# Design review of a minibinder against a TIGR01244 family phosphatase

The target was a TIGR01244 family phosphatase from Alphaproteobacteria, and the binder was a helical miniprotein of 89 residues.

Target sequence: MSADTARLPAALRQVANGIFVSGQVLPEHVAALAEAGYTTIICNRPDHEAPGQPTAAEIEAEAGKQGIAFYFVPVGQAGITRDMVDTMQKALSEADGLVLAYCRSGARSAHMCTFARP

Starting binder: SFKKIIKKFKKFMKEIKKDPKVFSERLDEAIKIFNDILNYLSKLGPEAARKFIDSWPKLYSEVIKKDLSEKEIVKLIAKLVGVKKIPLN

Predicted starting complex, target first:
Amino acid sequence: MSADTARLPAALRQVANGIFVSGQVLPEHVAALAEAGYTTIICNRPDHEAPGQPTAAEIEAEAGKQGIAFYFVPVGQAGITRDMVDTMQKALSEADGLVLAYCRSGARSAHMCTFARP
Amino acid sequence: SFKKIIKKFKKFMKEIKKDPKVFSERLDEAIKIFNDILNYLSKLGPEAARKFIDSWPKLYSEVIKKDLSEKEIVKLIAKLVGVKKIPLN
């Protein structure tokens, strides 16, 4: 039986018009995200939270191949800053299509979307 | 103290319920309240801090939808972060 990886990230769900959150994005998901109409990816997960976790830079490189805008706004135990919220607001306001924000499970990304509401 | 932080949180949430624009118009206050709660819970350990970050949308939704007392908010936070009791001092 093929160990066919899901084409899209786990726990993908909509949180606002055109704005989705999900669990960890893998490099192999990025082409399918482009096909589905995503034009912006936001990483809310700090690097090195778990063994085998793709770095934000690895996902940024894949996004670049697809022409997807990439933002790195890591949310950890140090909390949030106004600059992080401003970056989220910029990413959401400048998107030309669907937006995906991801972390480990999508919860932190959903949290940042509530702070960045237009 | 945690009691003071939760009093500010409850007051802020009541204002948002009356006028949703309060959240965006007073964003610095919203950020400070979130960070104050997070910093306090971090003293209980990194797991409590992580669970609080993950549960904030649920906490926000519950407090917006219900008229919870400060005590009820503290109990809800304790449940969400998996601790029996949160010291108030």

The site drew on two stretches of the target. One ran from a loop containing Gly76, Gln77, Gly79, Ile80 and Thr81 into a helix bearing Arg82 and Val85. The other began at the loop residue Arg104, continued through a helix presenting Ala107, Arg108, Ala110, His111, Thr114 and Phe115, and ended at Arg117 and Pro118.

All structures and binding effects described here came from computation, and none was measured. Each mutant was made from the best design so far, called the incumbent, and was compared with it.

## The binder's third helix and the near end of its fourth

Asn35Leu replaced an amide in the binder's third helix with a hydrocarbon side chain. The starting design could not be placed reliably on the target, so Asn35 had no assignable partners. Predicted affinity decreased. The mutant's placement was uncertain too, and no contact could explain the loss.

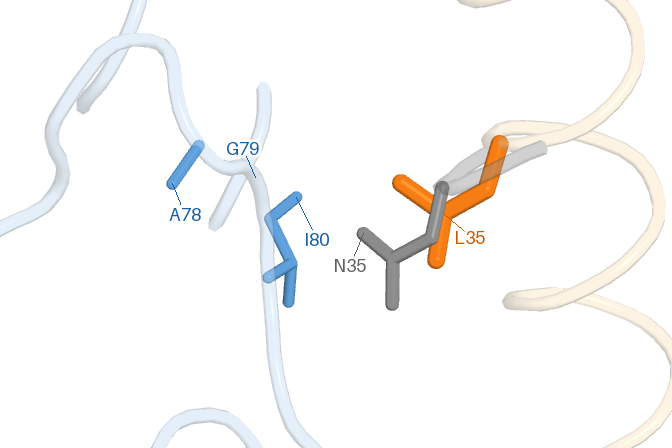
Asn35Leu is shown with the old side chain in gray, the new one in orange, and target Ala78, Gly79 and Ile80 in blue. Throughout, dashed lines are the polar contacts of just the one model drawn; a bond that most other predictions lack is treated as absent in the text.

Pro46Phe put an aromatic ring in the binder's fourth helix, in place of a proline whose contacts were likewise unknown. Predicted binding was about the same, and the starting design was retained. The added nonpolar surface did not settle the binder into a definite position.

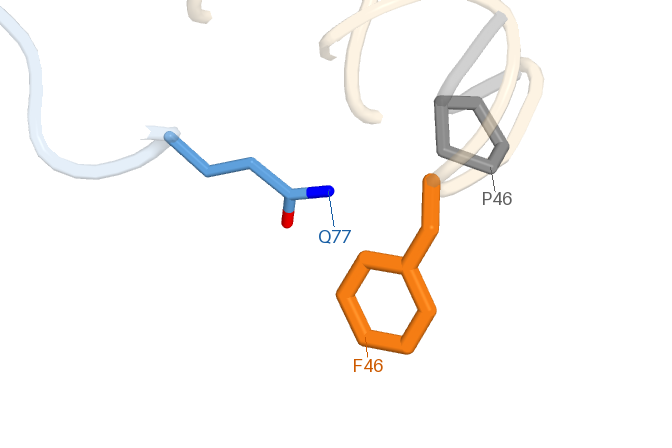
Pro46Phe is shown beside target Gln77.

Leu38Ser exchanged a third-helix leucine, with no established partners, for a small polar residue. The edit was predicted to be harmful. No dependable complex emerged, so lost nonpolar surface and serine's lower preference for helices were only possible causes.

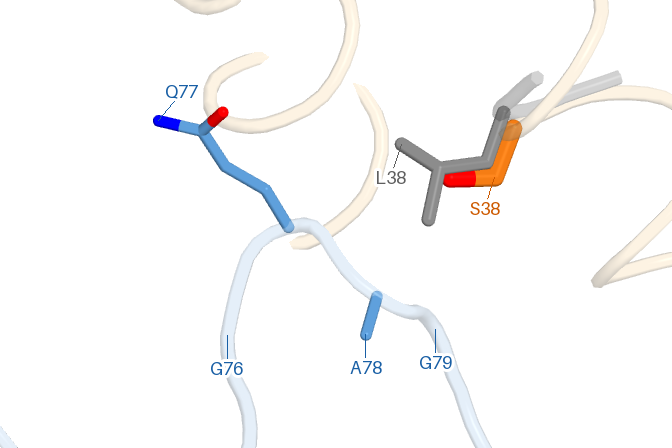
Leu38Ser appears with target Gly76, Gln77, Ala78 and Gly79.

Asn35His returned to the binder's asparagine, still without defined contacts, and substituted a polar ring. This mutant was a poorer predicted binder than the start. Its orientation remained doubtful, although the histidine and leucine results together suggested that something particular to asparagine mattered here.

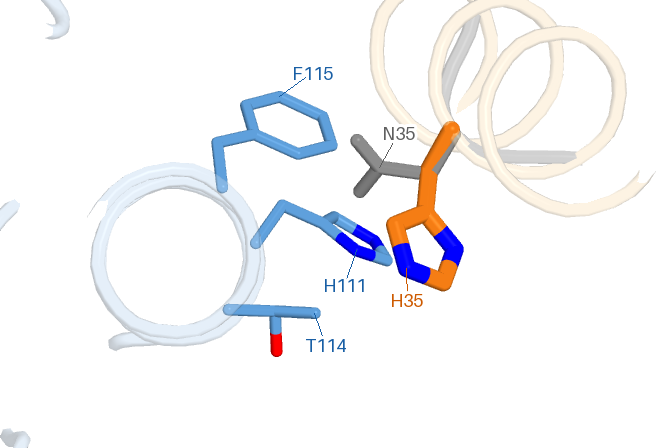
Asn35His is shown near target His111, Thr114 and Phe115, with the old binder superimposed on the mutant's placement.

Leu38Tyr introduced a large aromatic side chain where the leucine's partners were still unresolved. Predicted binding was weaker, and the start remained the incumbent. Again there were no trustworthy contacts to inspect. Since both serine and tyrosine had lost ground, the position may have suited a medium-sized aliphatic residue.

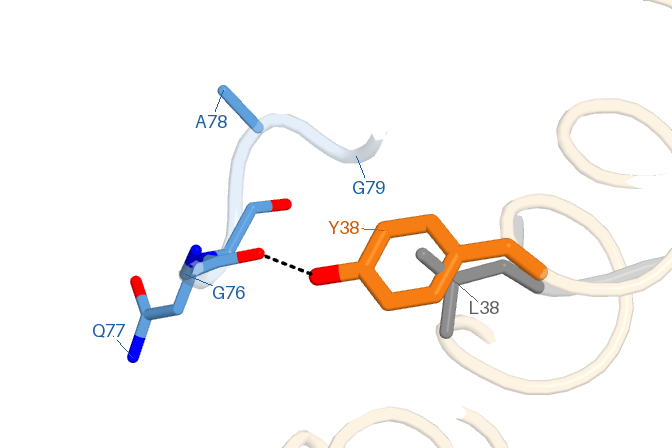
Leu38Tyr is drawn against the target loop from Gly76 to Gly79.

Arg50Asp reversed a charge in the binder's fourth helix, at an arginine with no reliably modelled partner. Predicted affinity increased, and the mutant became the incumbent. The binder now took a defined position, in which Asp50 formed a hydrogen bond with target Gln77. That bond probably helped, as may the removal of positive charge from a lysine-rich binder approaching an arginine-rich site.

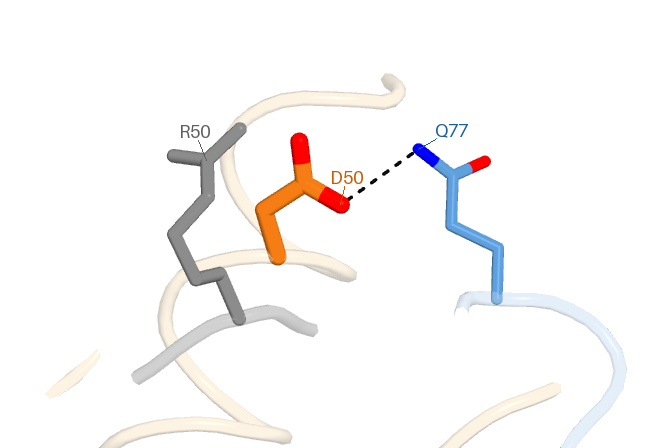
Arg50Asp is shown with target Gln77.

## The patch around target Ile80 and Phe115

Leu27Glu placed a carboxylate in the binder's third helix, where leucine had rested against target Arg82, Val85 and Phe115. The edit was predicted to destabilize the complex, and the binder no longer had a reliable placement. Any attraction to Arg82 apparently failed to repay the cost of putting a charge beside nonpolar side chains.

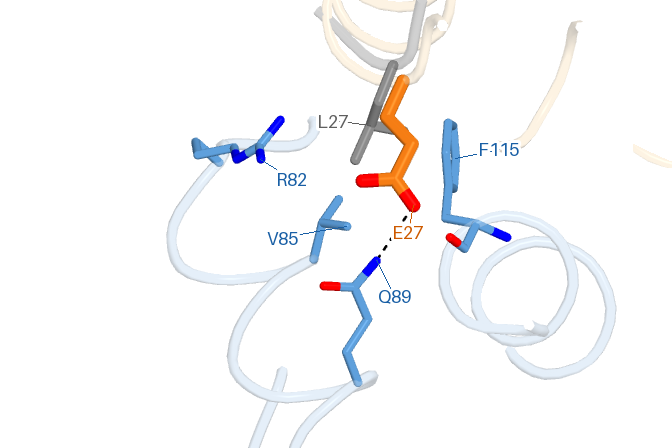
Leu27Glu appears among target Arg82, Val85, Gln89 and Phe115.

Ile31Thr, one turn along the same helix, altered a residue that lay against target Ile80, Arg82 and Phe115. Predicted binding weakened. The new contacts could not be assigned, but threonine keeps isoleucine's branching while being smaller and more polar, so reduced hydrophobic packing was a plausible cause.

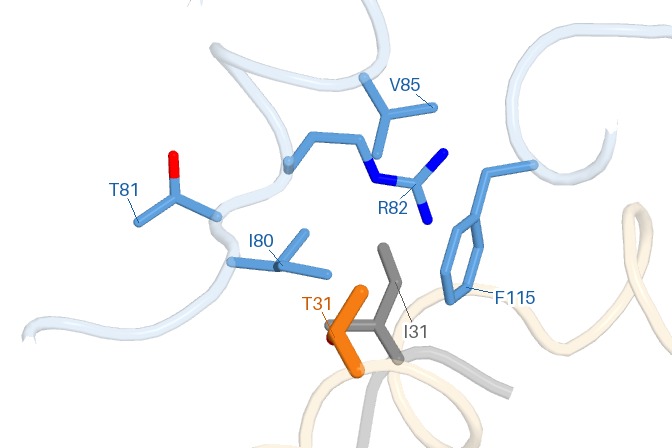
Ile31Thr is shown with target Ile80, Thr81, Arg82, Val85 and Phe115.

Ile31Lys put a long, positively charged side chain into that same space between target Ile80, Arg82 and Phe115. Predicted affinity decreased sharply, and no credible arrangement of the complex remained. In the isoleucine's place, lysine would have had to bury its charge near Arg82, which could explain why it cost more than threonine.

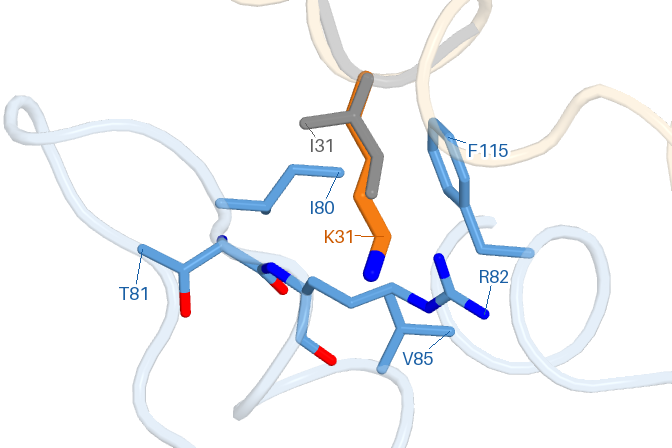
Ile31Lys is overlaid on the earlier design's placement, near target Ile80, Arg82, Val85 and Phe115.

Phe34Ile removed a binder ring that touched target Ile80 and left a branched aliphatic group. The result was a poorer predicted binder, whose position on the target was uncertain. Hydrophobic character alone seemed insufficient here, perhaps because isoleucine lacked the ring's reach and flat face.

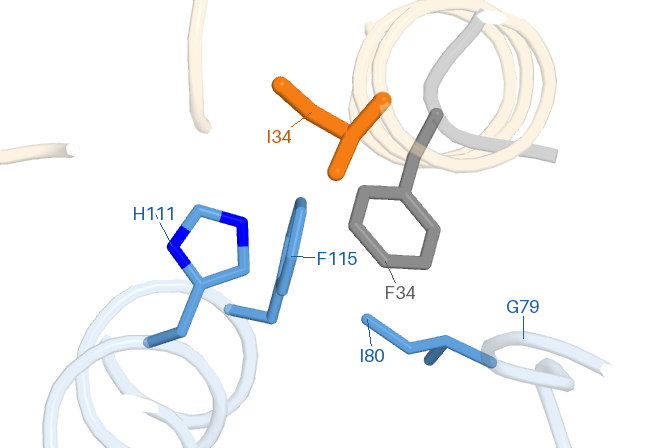
Phe34Ile is drawn with target Gly79, Ile80, His111 and Phe115.

Phe34Tyr added a hydroxyl to that same ring beside target Ile80. Predicted binding was stronger, making Phe34Tyr+Arg50Asp the incumbent. Tyr34 kept Ile80, extended its packing to target His111 and Phe115, and hydrogen-bonded to His111. Elsewhere, binder Trp56 met target Phe115 and binder Pro57 met target Ala110, while binder Leu27 lost its contact with Phe115. Tyrosine probably suited this spot because it preserved the ring while offering the histidine a polar partner.

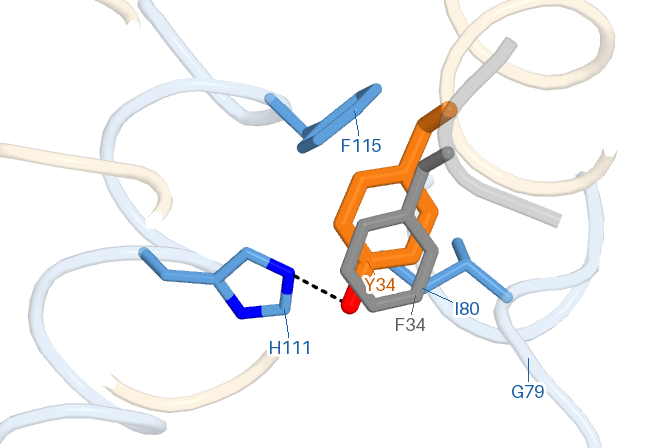
Phe34Tyr is drawn with target Gly79, Ile80, His111 and Phe115.

Ile31Val shortened a binder side chain that now touched target Ile80, Arg82, Val85 and Phe115. The edit was predicted to be harmful. Valine contacted Ile80, Thr81 and Phe115 but no longer reached Arg82 or Val85. Taken with threonine and lysine, this suggested that the position needed both isoleucine's bulk and its nonpolar character.

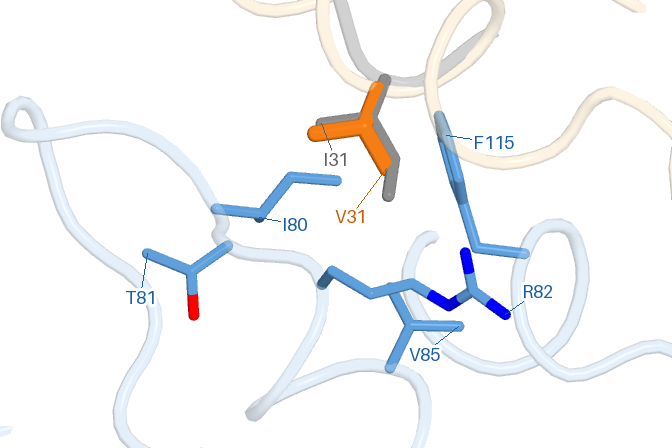
Ile31Val appears among target Ile80, Thr81, Arg82, Val85 and Phe115.

## The target's glycine-containing loop and adjoining helices

Ile53Lys introduced a charge in the binder's fourth helix, where isoleucine sat against target Gly76, Gln77 and Arg108. Predicted binding was far weaker. The mutant could not be positioned with confidence, and repulsion from Arg108 may have compounded the loss of a compact nonpolar contact.

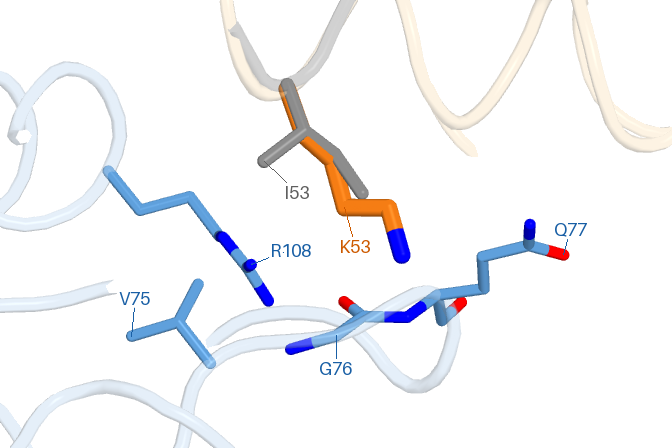
Ile53Lys is superimposed on the earlier design's placement, with target Val75, Gly76, Gln77 and Arg108.

Asn35Leu was tried again, this time in an incumbent whose Asn35 hydrogen-bonded to the backbone of target Ile80. Predicted affinity fell steeply, and the complex lost its defined arrangement. A leucine side chain cannot make that bond. The earlier histidine result, though obtained without a reliable structure, was consistent with a need for the amide's particular length and geometry.

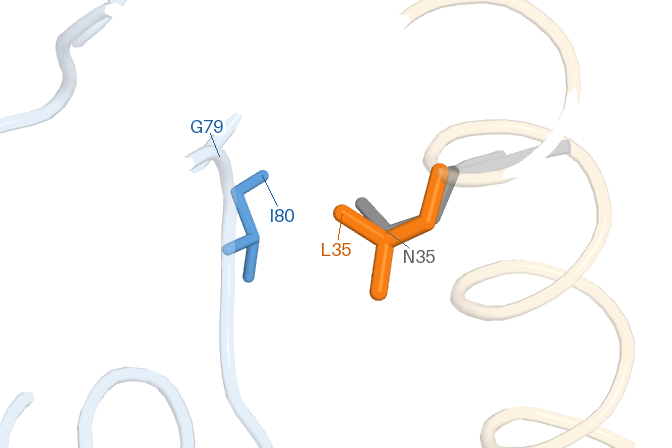
Asn35Leu is shown beside target Gly79 and Ile80.

Leu27Val trimmed the binder leucine that, in this incumbent, leaned on target Arg82 and Val85. The edit was predicted to be harmless but brought no clear gain, and it was not carried forward. Valine only grazed target Val85 and Phe115, and binder Pro57 parted from target Ala110. Close packing at position 27 seemed dispensable when the residue stayed aliphatic.

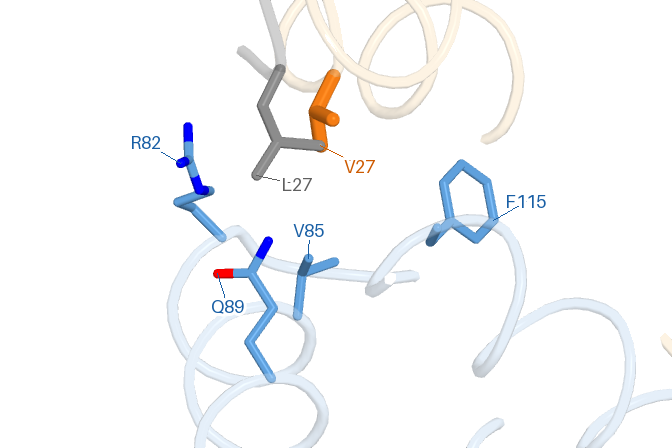
Leu27Val appears with target Arg82, Val85, Gln89 and Phe115.

Leu27His replaced the same leucine, next to target Arg82 and Val85, with an imidazole ring. Predicted affinity decreased. His27 hydrogen-bonded to the backbone of target Phe115, and binder Ala30 gained contact with that residue. However, binder Trp56 lost Phe115, and binder Pro57 lost target Ala110 and His111. The new bond apparently did not offset those losses and, like glutamate, histidine may have been too polar for the position.

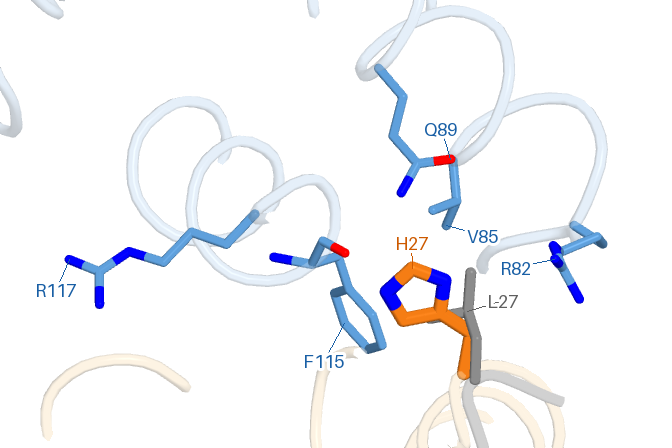
Leu27His is shown with target Arg82, Val85, Gln89, Phe115 and Arg117.

Ile53Glu set a negative charge where the binder's isoleucine met target Gly76, Gln77 and Arg108. It was predicted to destabilize the complex. Glutamate made only glancing contact with target Ala107, Arg108 and His111 and formed no salt bridge, while binder Asn35 gained contact with target Gly79. With both charges disfavored, nonpolar packing against the loop looked like the main requirement. The nearby arginine may explain why glutamate cost less than lysine.

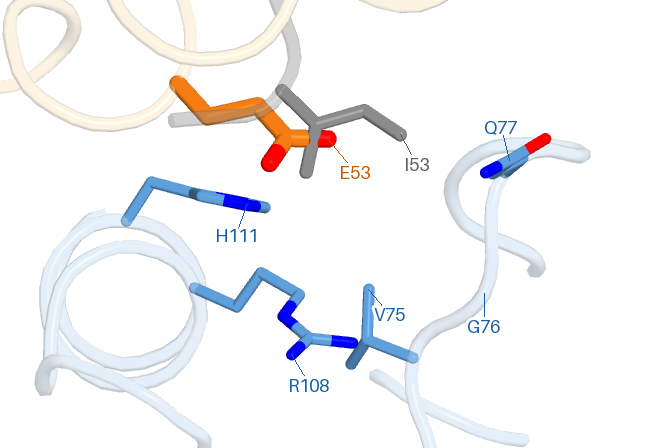
Ile53Glu is drawn among target Val75, Gly76, Gln77, Arg108 and His111.

## The flanks at target Phe115 and Gln77

Phe23Ile replaced a ring in the binder's second helix that had lain against target Thr114 and Phe115. Predicted affinity increased greatly, and the edit joined the incumbent. Ile23 retained only Phe115, but binder Leu27 and Ala30 also came against that ring, and binder Ser24 reached target Pro118. In exchange, binder Tyr34 and Trp56 gave up Phe115, and binder Ile31 gave up target Val85. The smaller side chain may have let its neighbors settle more closely around the target's C-terminal end, although these mixed changes did not clearly explain the size of the gain.

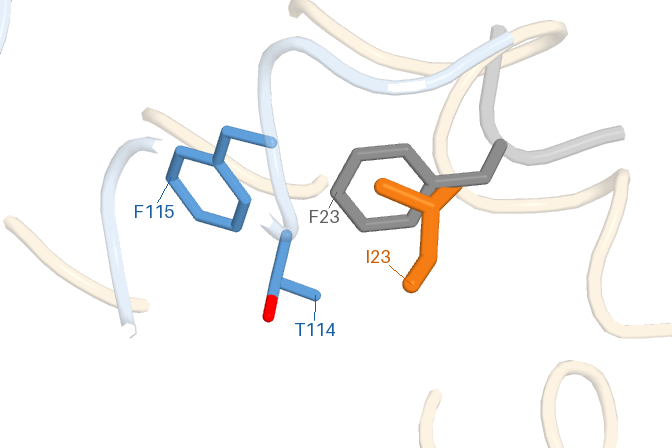
Phe23Ile is shown beside target Thr114 and Phe115.

Asp50Ile substituted a nonpolar side chain for the binder aspartate that hydrogen-bonded to target Gln77. The mutant was a poorer predicted binder, so aspartate stayed. Ile50 still touched Gln77, but the side-chain hydrogen bond was gone, as was the bond between Gln77 and the backbone of binder Pro46. This suggested that aspartate contributed a specific polar interaction beyond removing the original arginine's charge.

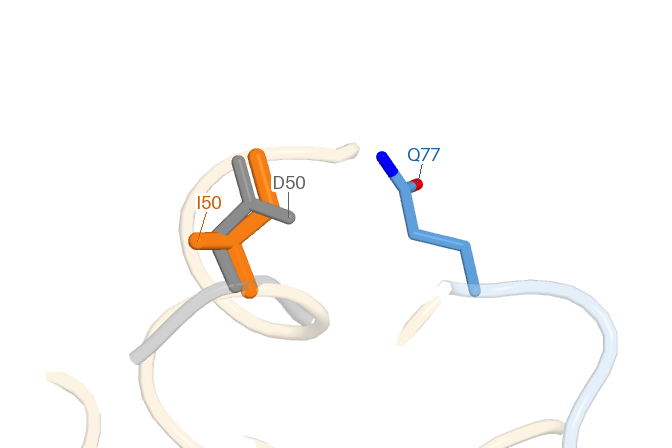
Asp50Ile is shown with target Gln77.

## The interface as a whole

The best design was Phe23Ile+Phe34Tyr+Arg50Asp. It was a far better predicted binder than the start, and its interface was modelled with confidence.

Final binder: SFKKIIKKFKKFMKEIKKDPKVISERLDEAIKIYNDILNYLSKLGPEAADKFIDSWPKLYSEVIKKDLSEKEIVKLIAKLVGVKKIPLN

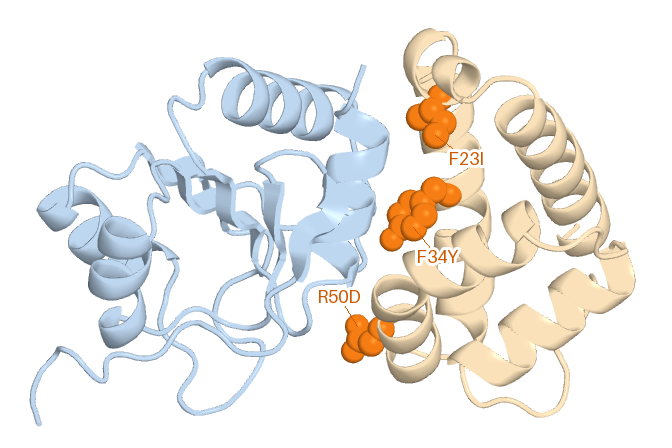
The whole final complex is shown with the target in pale blue, the binder in pale orange, and the side chains of Phe23Ile+Phe34Tyr+Arg50Asp as orange spheres.

The predictions favored an aliphatic binder face over target Ile80, Arg82, Val85 and Phe115. Isoleucine was much preferred to phenylalanine at binder position 23, leucine or valine served at 27, and isoleucine outperformed every replacement tried at 31. Position 34 did best with tyrosine, whose ring lay between target Ile80 and His111. Its hydrogen bond to the histidine was not among the final contacts, so the hydroxyl's lasting role was less certain.

Along the target loop, the predictions favored binder Asn35 for its bond to the Ile80 backbone, Asp50 for its bond to Gln77, and Ile53 for its packing against Gly76, Gln77 and Arg108. Binder Leu38, Ala49 and the backbone of Pro46 also met Gln77. Salt bridges joined binder Asp28 to target Arg82 and binder Asp54 to target Arg104 and Arg108, while binder Trp56 and Pro57 engaged target His111 and Ala107, respectively. Those last four binder residues were never edited, so their importance remained untested.

The changes to avoid, by these predictions, were charged or polar residues at binder positions 27, 31 and 53, above all lysine at the latter two. Shortening Ile31, removing the ring at 34, replacing Leu38 with serine or tyrosine, and giving up Asn35 or Asp50 also weakened predicted binding. Overall, the models favored closely sized nonpolar side chains for packing, together with short polar ones that could hydrogen-bond to the target's loop.